# Shaping a minibinder for an AsnC family regulator

The binder covers a helix, a neighboring strand and nearby loops on an AsnC family transcriptional regulator from Lactobacillaceae. This surface mixes hydrophobic side chains with charged groups and exposed backbone.

Target sequence: MDQIDRTILGCLEHDARMSLKELSKQCFISAPAVSSRIARLKEHGYITGFHAAVDCEKLGYPIKAFVSLCLAPKDKEEFYPYVKGCRNVVGCDCVTGKYSQILTCRFKTTKDLDEFINDLQRFGETQTQIVFSTSVEPRSLVPADEE

Starting binder, a helical design of 94 residues: GGAEAAREAFENAMALLRIAARNLRSARRNEDNGEFAQMIAQIEGDLRLIDEYEAPLEPDNRRKYRRRAKGLRKALRKLRKELKRRLREQRARS

Predicted complex (target, then binder):
């Protein structure tokens, strides 16, 4: 990972549809050289994918919540396939502490959220934080300009 | 129609109260004083959302909603008193 690669990652985080021509200008290398670097970044796993960023509220999912779950170790084999199948769960992290699972969720209504929480109770105790606002939307880490 | 929208508004408002009640029960069972304090502060935030969900309710539903919300506020006040007790005991042991 060199400085040209870092510049490419920064540009693509800002605009993933930035043309090779524009990237070439930003990086001071040829368009074929940019294309080759992007291919290498993908091949080596630095770039894991390209996805649309969407506005969940405009899609009709204005409820954002973090649901913390106290998951017993014996329930892990059932829990992970279950949560992977839950379309309203957009993230699930295993963390330290009593509430070992933190689910990031989007729902249409508080009724739908409540029903989901009730379904989760079979796996353990929950605590729910409903999000009032998001100051920083999820984004890629942009490496520092150096080396 | 209008009846359908009123029913949905009430169902969503009552669901919010159930979520808050569950959070209160989880907080009550938490023995870590720092986590307990944080959970109380978050439930206090829920009270603002509870007020917002009251606005679209028809009068009879609004009265039912207010009664249950009053019960939650009372329970939260008890948890704040319990936090003060725990912190006094913590200082006494140190």
């Amino acid at each position: 990972m060199d400085q040209i690669d870092r510049t490419i990652l920064g540009c693509l985080e800002h605009d993933a549809r930035m043309s090779l021509k524009e990237l070439s200008k930003q990086c001071f290398i040829s368009a074929p050289a940019v294309s080759s670097r992007i291919a290498r970044l993908k091949e080596h796993g630095y770039i894991t994918g390209f996805h649309a960023a969407v506005d969940c509220e405009k899609l009709g999912y204005p409820i954002k919540a973090f649901v913390s779950l106290c998951l017993a170790p014996k329930d892990k084999e059932e829990f992970y396939p279950y949560v992977k199948g839950c379309r309203n769960v957009v993230g699930c992290d295993c963390v330290t502490g009593k509430y070992s699972q933190i689910l990031t969720c989007r729902f249409k209504t508080t009724k739908d959220l409540d029903e989901f929480i009730n379904d989760l109770q079979r796996f353990g105790e929950t605590q729910t934080q409903i999000v009032f606002s998001t100051s920083v939307e999820p984004r890629s880490l942009v490496p520092a300009d150096e080396e | 129609g209008g009846a359908e929208a009123a029913r949905e508004a009430f169902e969503n408002a009552m669901a919010l109260l159930r979520i808050a009640a569950r959070n209160l029960r989880s907080a009550r069972r938490n023995e870590d004083n720092g986590e307990f304090a944080q959970m109380i502060a978050q439930i206090e935030g829920d009270l603002r959302l509870i007020d917002e969900y009251e606005a679209p309710l028809e009068p009879d539903n609004r009265r039912k909603y207010r009664r249950r919300a009053k019960g939650l506020r009372k329970a939260l006040r008890k948890l704040r008193k319990e936090l003060k007790r725990r912190l006094r005991e913590q200082r006494a042991r140190s």

All structures and binding effects described here are computed, and none has been checked by experiment. Each mutant is compared with the parent sequence, the best design up to that point. Mutations are always in the binder.

## Mutant 1

Problem: Neither N30 in helix 1 nor E52 in helix 2 steadily touches the target. What follows from N to Q at position 30 and E to L at position 52?

Solution: Predicted binding is improved, and both mutations are kept. Q30 grazes target K98 and Y99, while L52 makes no steady contact. Binder S26 and L49 gain packing against target E125 and F132, respectively, though R22 loses its salt bridge to target D114. Glutamine's longer reach or leucine's helical preference may contribute.

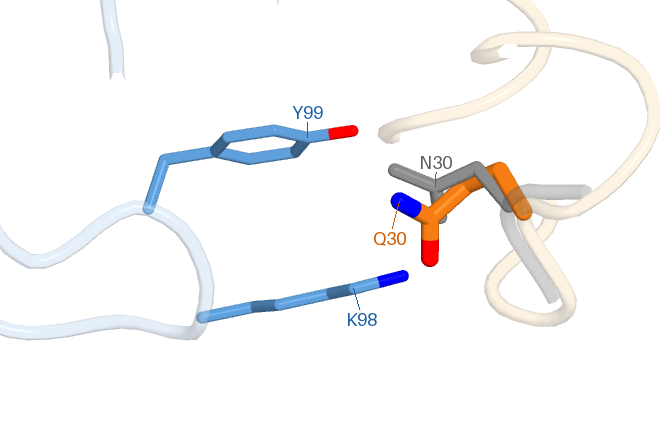
N to Q at position 30 beside target K98 and Y99, with the old side chain gray, the new one orange and target residues blue. Only one of the repeated predictions is pictured each time, with dashes for its possible hydrogen bonds; a bond that most other predictions lack is treated as absent in the text.

## Mutant 2

Problem: I19 nestles among target L113, D114, I117 and T128, while R22 lies against target I117 and hydrogen-bonds to N118 and Q121. How do I to H at position 19 and R to L at position 22 fare?

Solution: The predicted loss is large, and no reliable binding arrangement emerges. Histidine may be too polar for this patch, and leucine cannot supply arginine's hydrogen bonds.

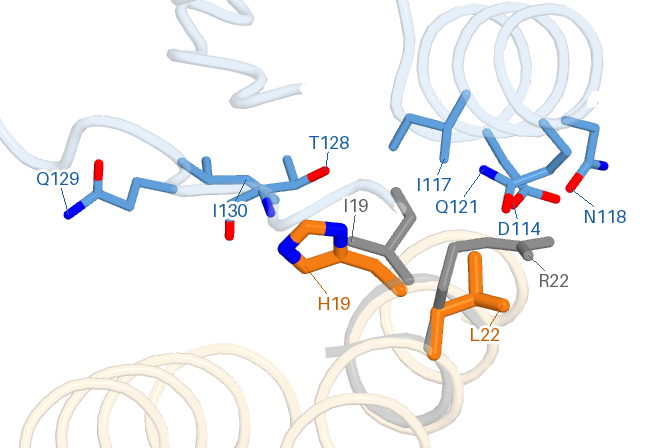
I to H at position 19 and R to L at position 22, overlaid on the parent's pose near target I117 and N118.

## Mutant 3

Problem: A15 rests on target T110, K111 and D114, R22 bonds to target N118 and Q121, and N23 hydrogen-bonds to the target backbone at T128. What about A to Y at position 15, R to N at position 22 and N to L at position 23?

Solution: This mutant scores far below the parent sequence, and its placement is uncertain. Tyrosine may crowd the target helix, asparagine may fall short of arginine's partners, and leucine's side chain cannot bond to the strand.

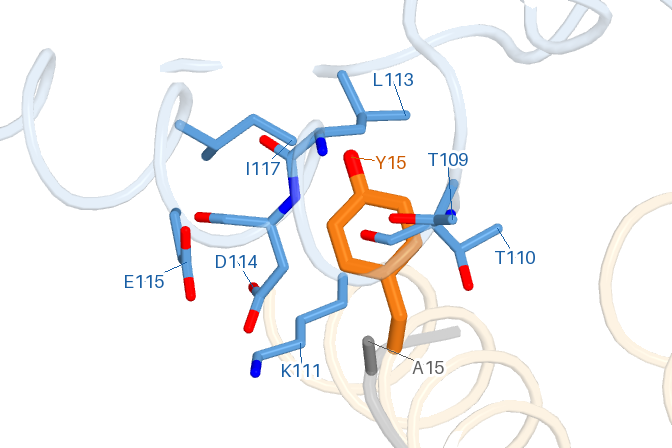
A to Y at position 15, overlaid on the parent's pose near target T110, K111 and D114.

## Mutant 4

Problem: M14 has no steady target partner, and Q30 brushes target K98 and Y99. What comes of M to L at position 14 and Q to N at position 30?

Solution: Predicted binding is reduced. L14 remains off the interface, and N30 brushes only target K98. So faint a contact change does not settle which mutation is responsible.

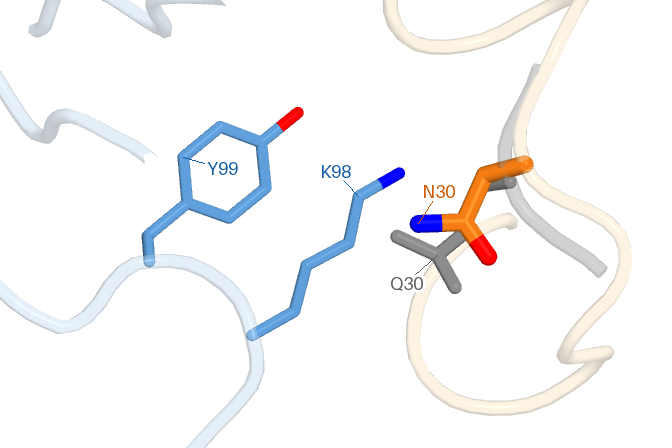
Q to N at position 30 beside target K98 and Y99.

## Mutant 5

Problem: G1 at the chain's start and R91 in helix 3 lack steady target contacts. Do G to S at position 1 and R to E at position 91 matter?

Solution: They bring a predicted loss. Neither new residue engages the target, so contacts offer no explanation.

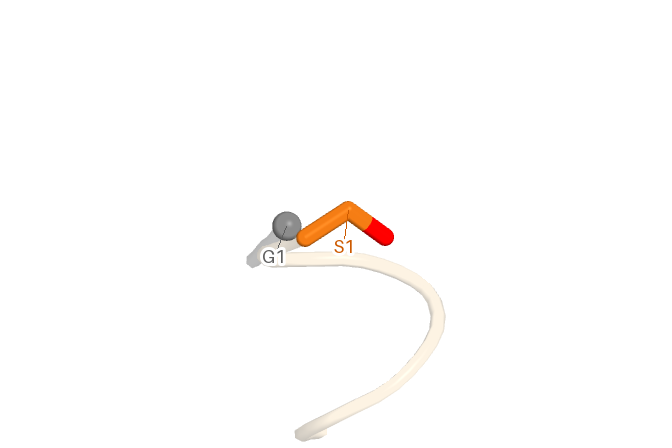
G to S at position 1, with no target residue nearby.

## Mutant 6

Problem: P56 in helix 2 and L79 in helix 3 also lie off the interface. What follows from P to A at position 56 and L to F at position 79?

Solution: The mutant scores above the parent sequence and replaces it. Neither new residue steadily touches the target, but Q30 settles against target K98 and Y99. Binder Q42 trades contacts with target Q127 and Q129 for a hydrogen bond to the T128 backbone, and binder M39 leaves Q127. Removing proline may regularize helix 2, or phenylalanine may alter internal packing.

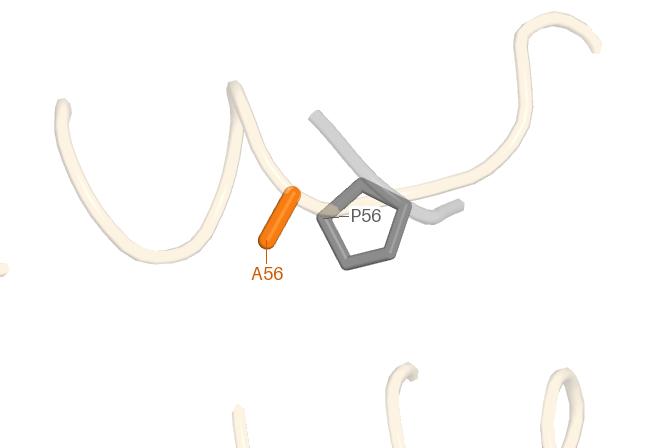
P to A at position 56, with no target residue nearby.

## Mutant 7

Problem: I19 sits against target L113 and I117, R48 against target F132, and L49 against target I130 and F132. How do I to H at position 19, R to V at position 48 and L to P at position 49 fare?

Solution: Predicted binding is sharply reduced, with no dependable model of the complex. Proline probably distorts helix 2, while histidine and valine may weaken packing at both hydrophobic patches.

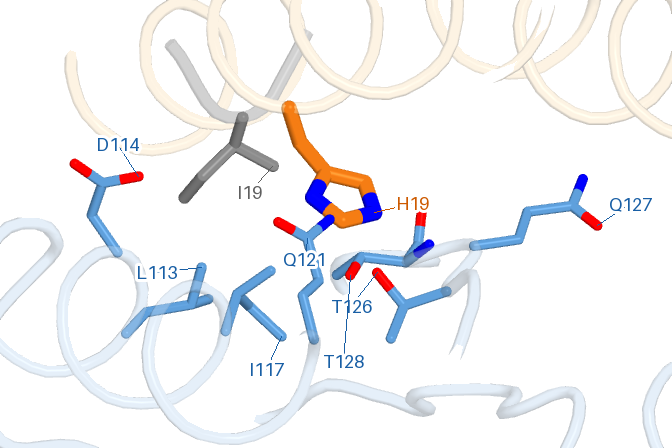
I to H at position 19 among target L113, D114, I117 and T128.

## Mutant 8

Problem: N12 touches target T109 and hydrogen-bonds with T110 and K111, while Q42 bonds to the target T128 backbone. What about N to A at position 12 and Q to E at position 42?

Solution: The result is a predicted loss. A12 retains only the backbone hydrogen bond to target T110, and E42 merely skims target Q127 and Q129. Binder N23 gains contact with Q127, and S26 with target Y99 and Q127, but these apparently cannot offset the lost bonds to the target backbone.

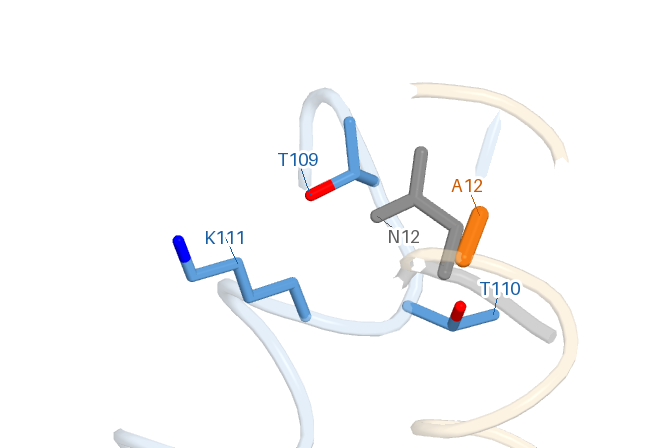
N to A at position 12 beside target T109, T110 and K111.

## Mutant 9

Problem: R18 forms a salt bridge with target D114, I19 covers target L113 and I117, and R29 grazes target E125. What comes of R to Y at position 18, I to K at position 19 and R to Y at position 29?

Solution: The mutant scores far below the parent sequence and finds no convincing position on the target. Lysine likely buries a charge, while the tyrosines remove positive charges facing acidic residues.

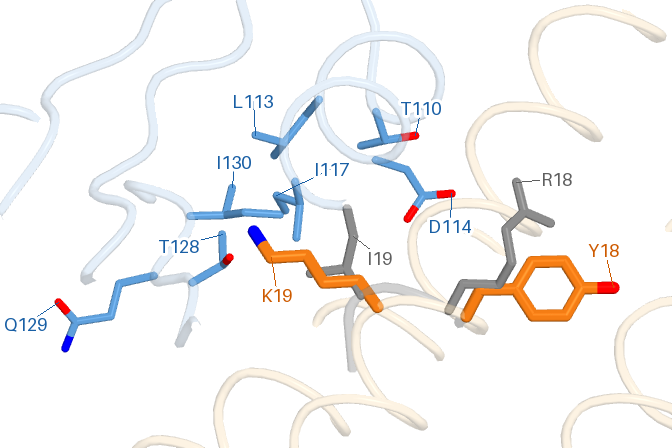
R to Y at position 18 and I to K at position 19, overlaid on the parent's pose near target L113, D114 and I117.

## Mutant 10

Problem: Q42 bonds to the target T128 backbone, and G45 lightly touches target F132. What follows from Q to L at position 42 and G to L at position 45?

Solution: Predicted binding is greatly reduced. Yet L42 lies against target Q127 and Q129, L45 meets target F132, and S26 gains a hydrogen bond to target Y99. Added bulk and the lost backbone bond may outweigh these, though the contacts do not clearly explain so large a loss.

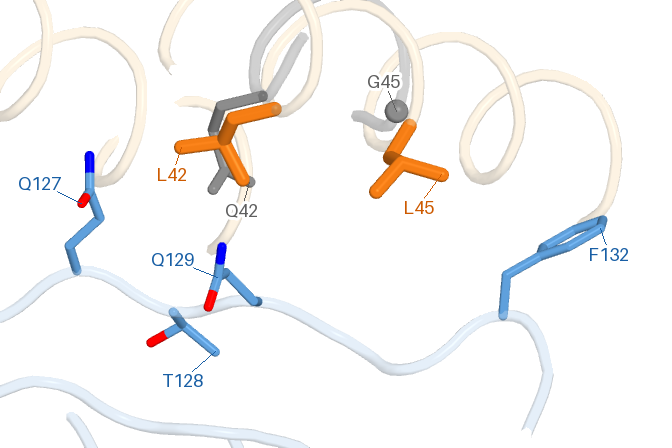
Q to L at position 42 and G to L at position 45 beside target Q127, T128, Q129 and F132.

## Mutant 11

Problem: N12 engages target T109 through K111, while Q30 hydrogen-bonds to target K98 and E125 and leans on Y99. How do N to H at position 12 and Q to E at position 30 fare?

Solution: A large predicted loss follows, leaving the binding geometry unresolved. Histidine may fit poorly where the target helix begins, and glutamate may repel target E125.

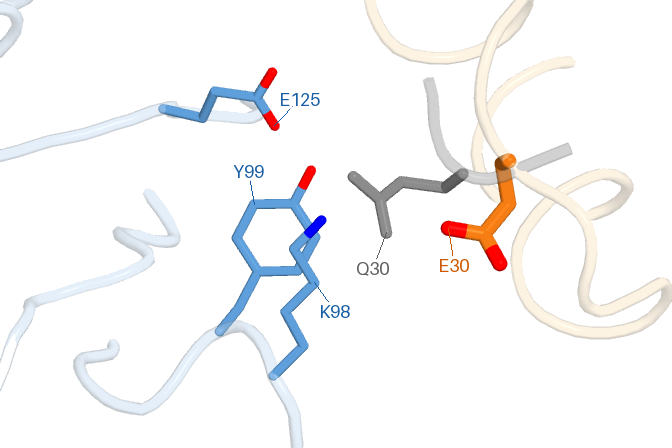
Q to E at position 30, overlaid on the parent's pose near target K98, Y99 and E125.

## Mutant 12

Problem: A15 fits against target T110 and K111, and R22 reaches target N118 and Q121. What about A to N at position 15 and R to L at position 22?

Solution: Predicted binding is steeply reduced, and the complex cannot be modeled reliably. Position 15 may have little room beyond a methyl group, and leucine forfeits the hydrogen bond to target N118.

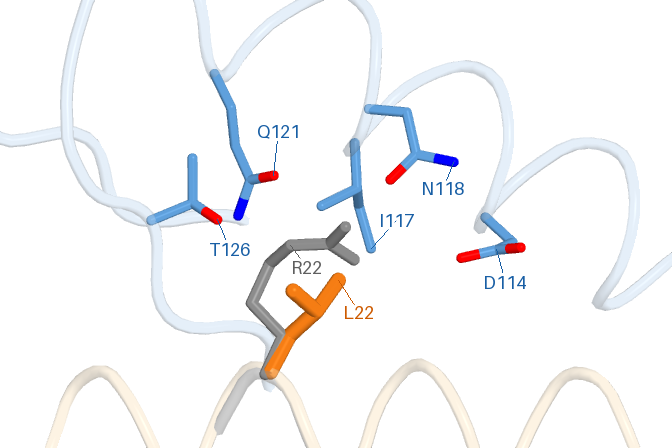
R to L at position 22 beside target I117, N118 and Q121.

## Mutant 13

Problem: I19 contacts target L113, D114, I117 and T128, and R48 rests on target F132. What comes of I to V at position 19 and R to F at position 48?

Solution: This pair scores far below the parent sequence, without a trustworthy placement. Valine may underfill the patch, or a rigid ring may fit worse than flexible arginine beside target F132.

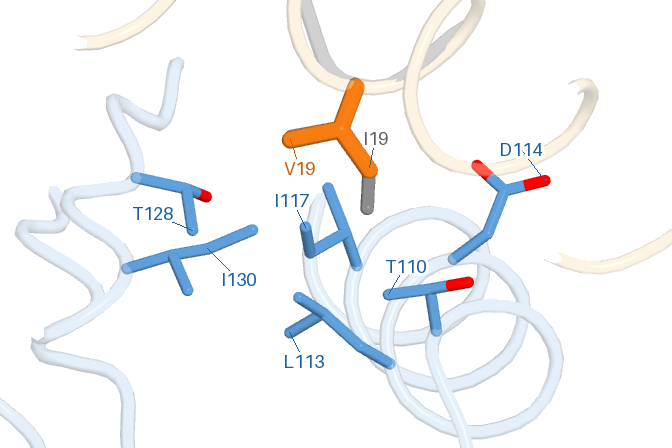
I to V at position 19 among target L113, I117 and T128.

## Mutant 14

Problem: L16 skims target T110 and I130, R18 pairs with target D114, and N23 bonds to the target T128 backbone. What follows from L to E at position 16, R to M at position 18 and N to Q at position 23?

Solution: The predicted loss is large, and no clear binding mode remains. Glutamate puts charge near hydrophobic target I130, methionine cannot form the salt bridge, and glutamine may overshoot the backbone. Any of these could contribute.

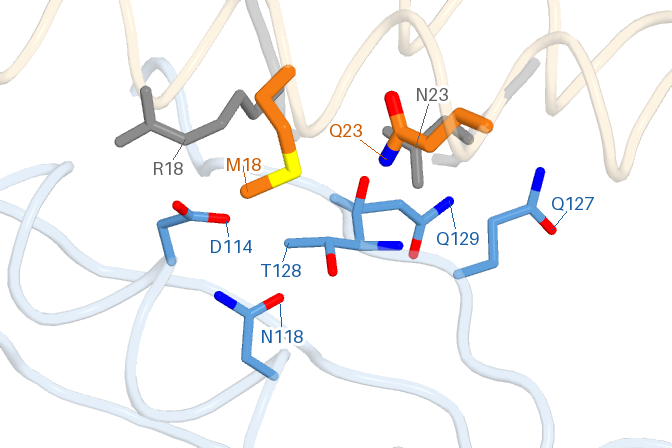
R to M at position 18 and N to Q at position 23, overlaid on the parent's pose near target D114 and T128.

## Mutant 15

Problem: E11 forms a salt bridge with target K111, and L52 brushes target F132. How do E to Y at position 11 and L to F at position 52 fare?

Solution: Predicted binding is much reduced, with the binder's position in doubt. Likely causes are the missing charge pair, crowding near target F132, or both.

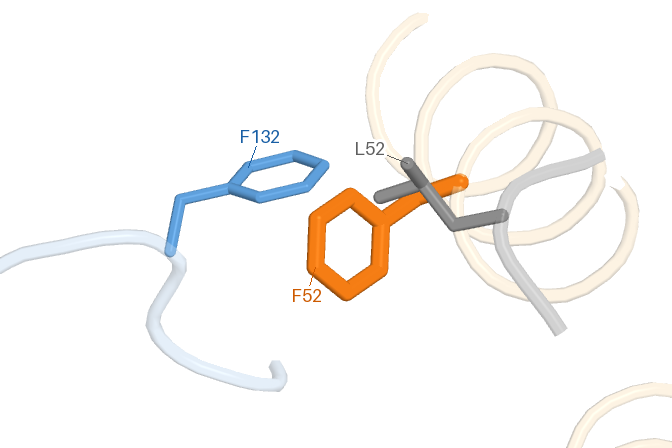
L to F at position 52 beside target F132.

## Mutant 16

Problem: F10 and A20 in helix 1 lack steady target contacts, while Q30 bonds to target K98 and E125 and leans on Y99. What about F to L at position 10, A to V at position 20 and Q to N at position 30?

Solution: There is a predicted gain, and all three mutations are kept. N30 hydrogen-bonds to target K98, Y99 and E125, and binder S26 also bonds to Y99. L10 and V20 stay off the interface but may adjust how helix 1 sits. Because the same mutation at position 30 accompanies a loss in mutant 4, its value may depend on the surrounding sequence.

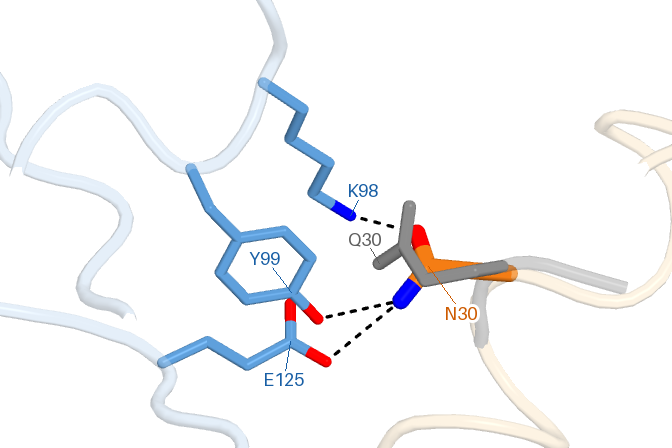
Q to N at position 30 beside target K98, Y99 and E125.

## What the target wants

Mutant 16 is the best design overall and scores far above the starting binder.

Final sequence: GGAEAAREALENAMALLRIVARNLRSARRNEDNGEFAQMIAQIEGDLRLIDLYEAALEPDNRRKYRRRAKGLRKALRKFRKELKRRLREQRARS

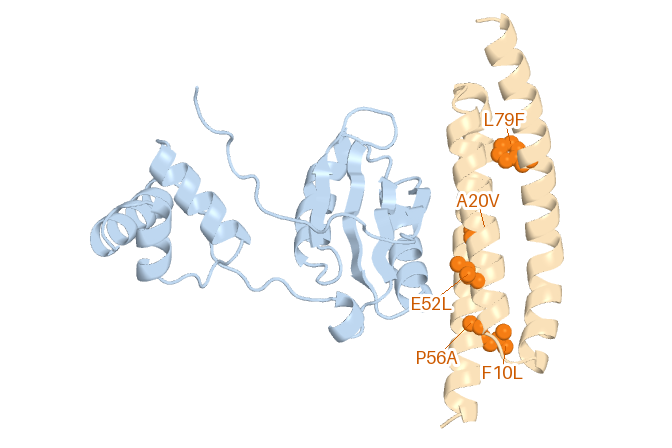
The final complex, with the target pale blue, the binder pale orange and side chains that differ from the start as orange spheres.

The predictions favor a helix 1 with a small residue at position 15 and isoleucine at position 19, against target L113 and I117. Around this center, binder E11, R18 and R29 complement the charges of target K111, D114 and E125, and the long, polar R22 reaches target N118 and Q121. Amides at binder positions 12, 23 and 42 hydrogen-bond to the target backbone, while S26 and a neutral amide at position 30 suit the target loops around Y99 and E125. On helix 2, R48, L49 and L52 cover the target's I130 and F132 patch.

Since the mutations come in groups, individual preferences remain inferences. The predictions disfavor bulk at position 15, polar or smaller residues at position 19, acids at positions 16, 30 and 42, proline within helix 2, and aromatic rings at positions 48 and 52. They also favor keeping existing hydrogen bonds and salt bridges over trading them for more hydrophobic surface.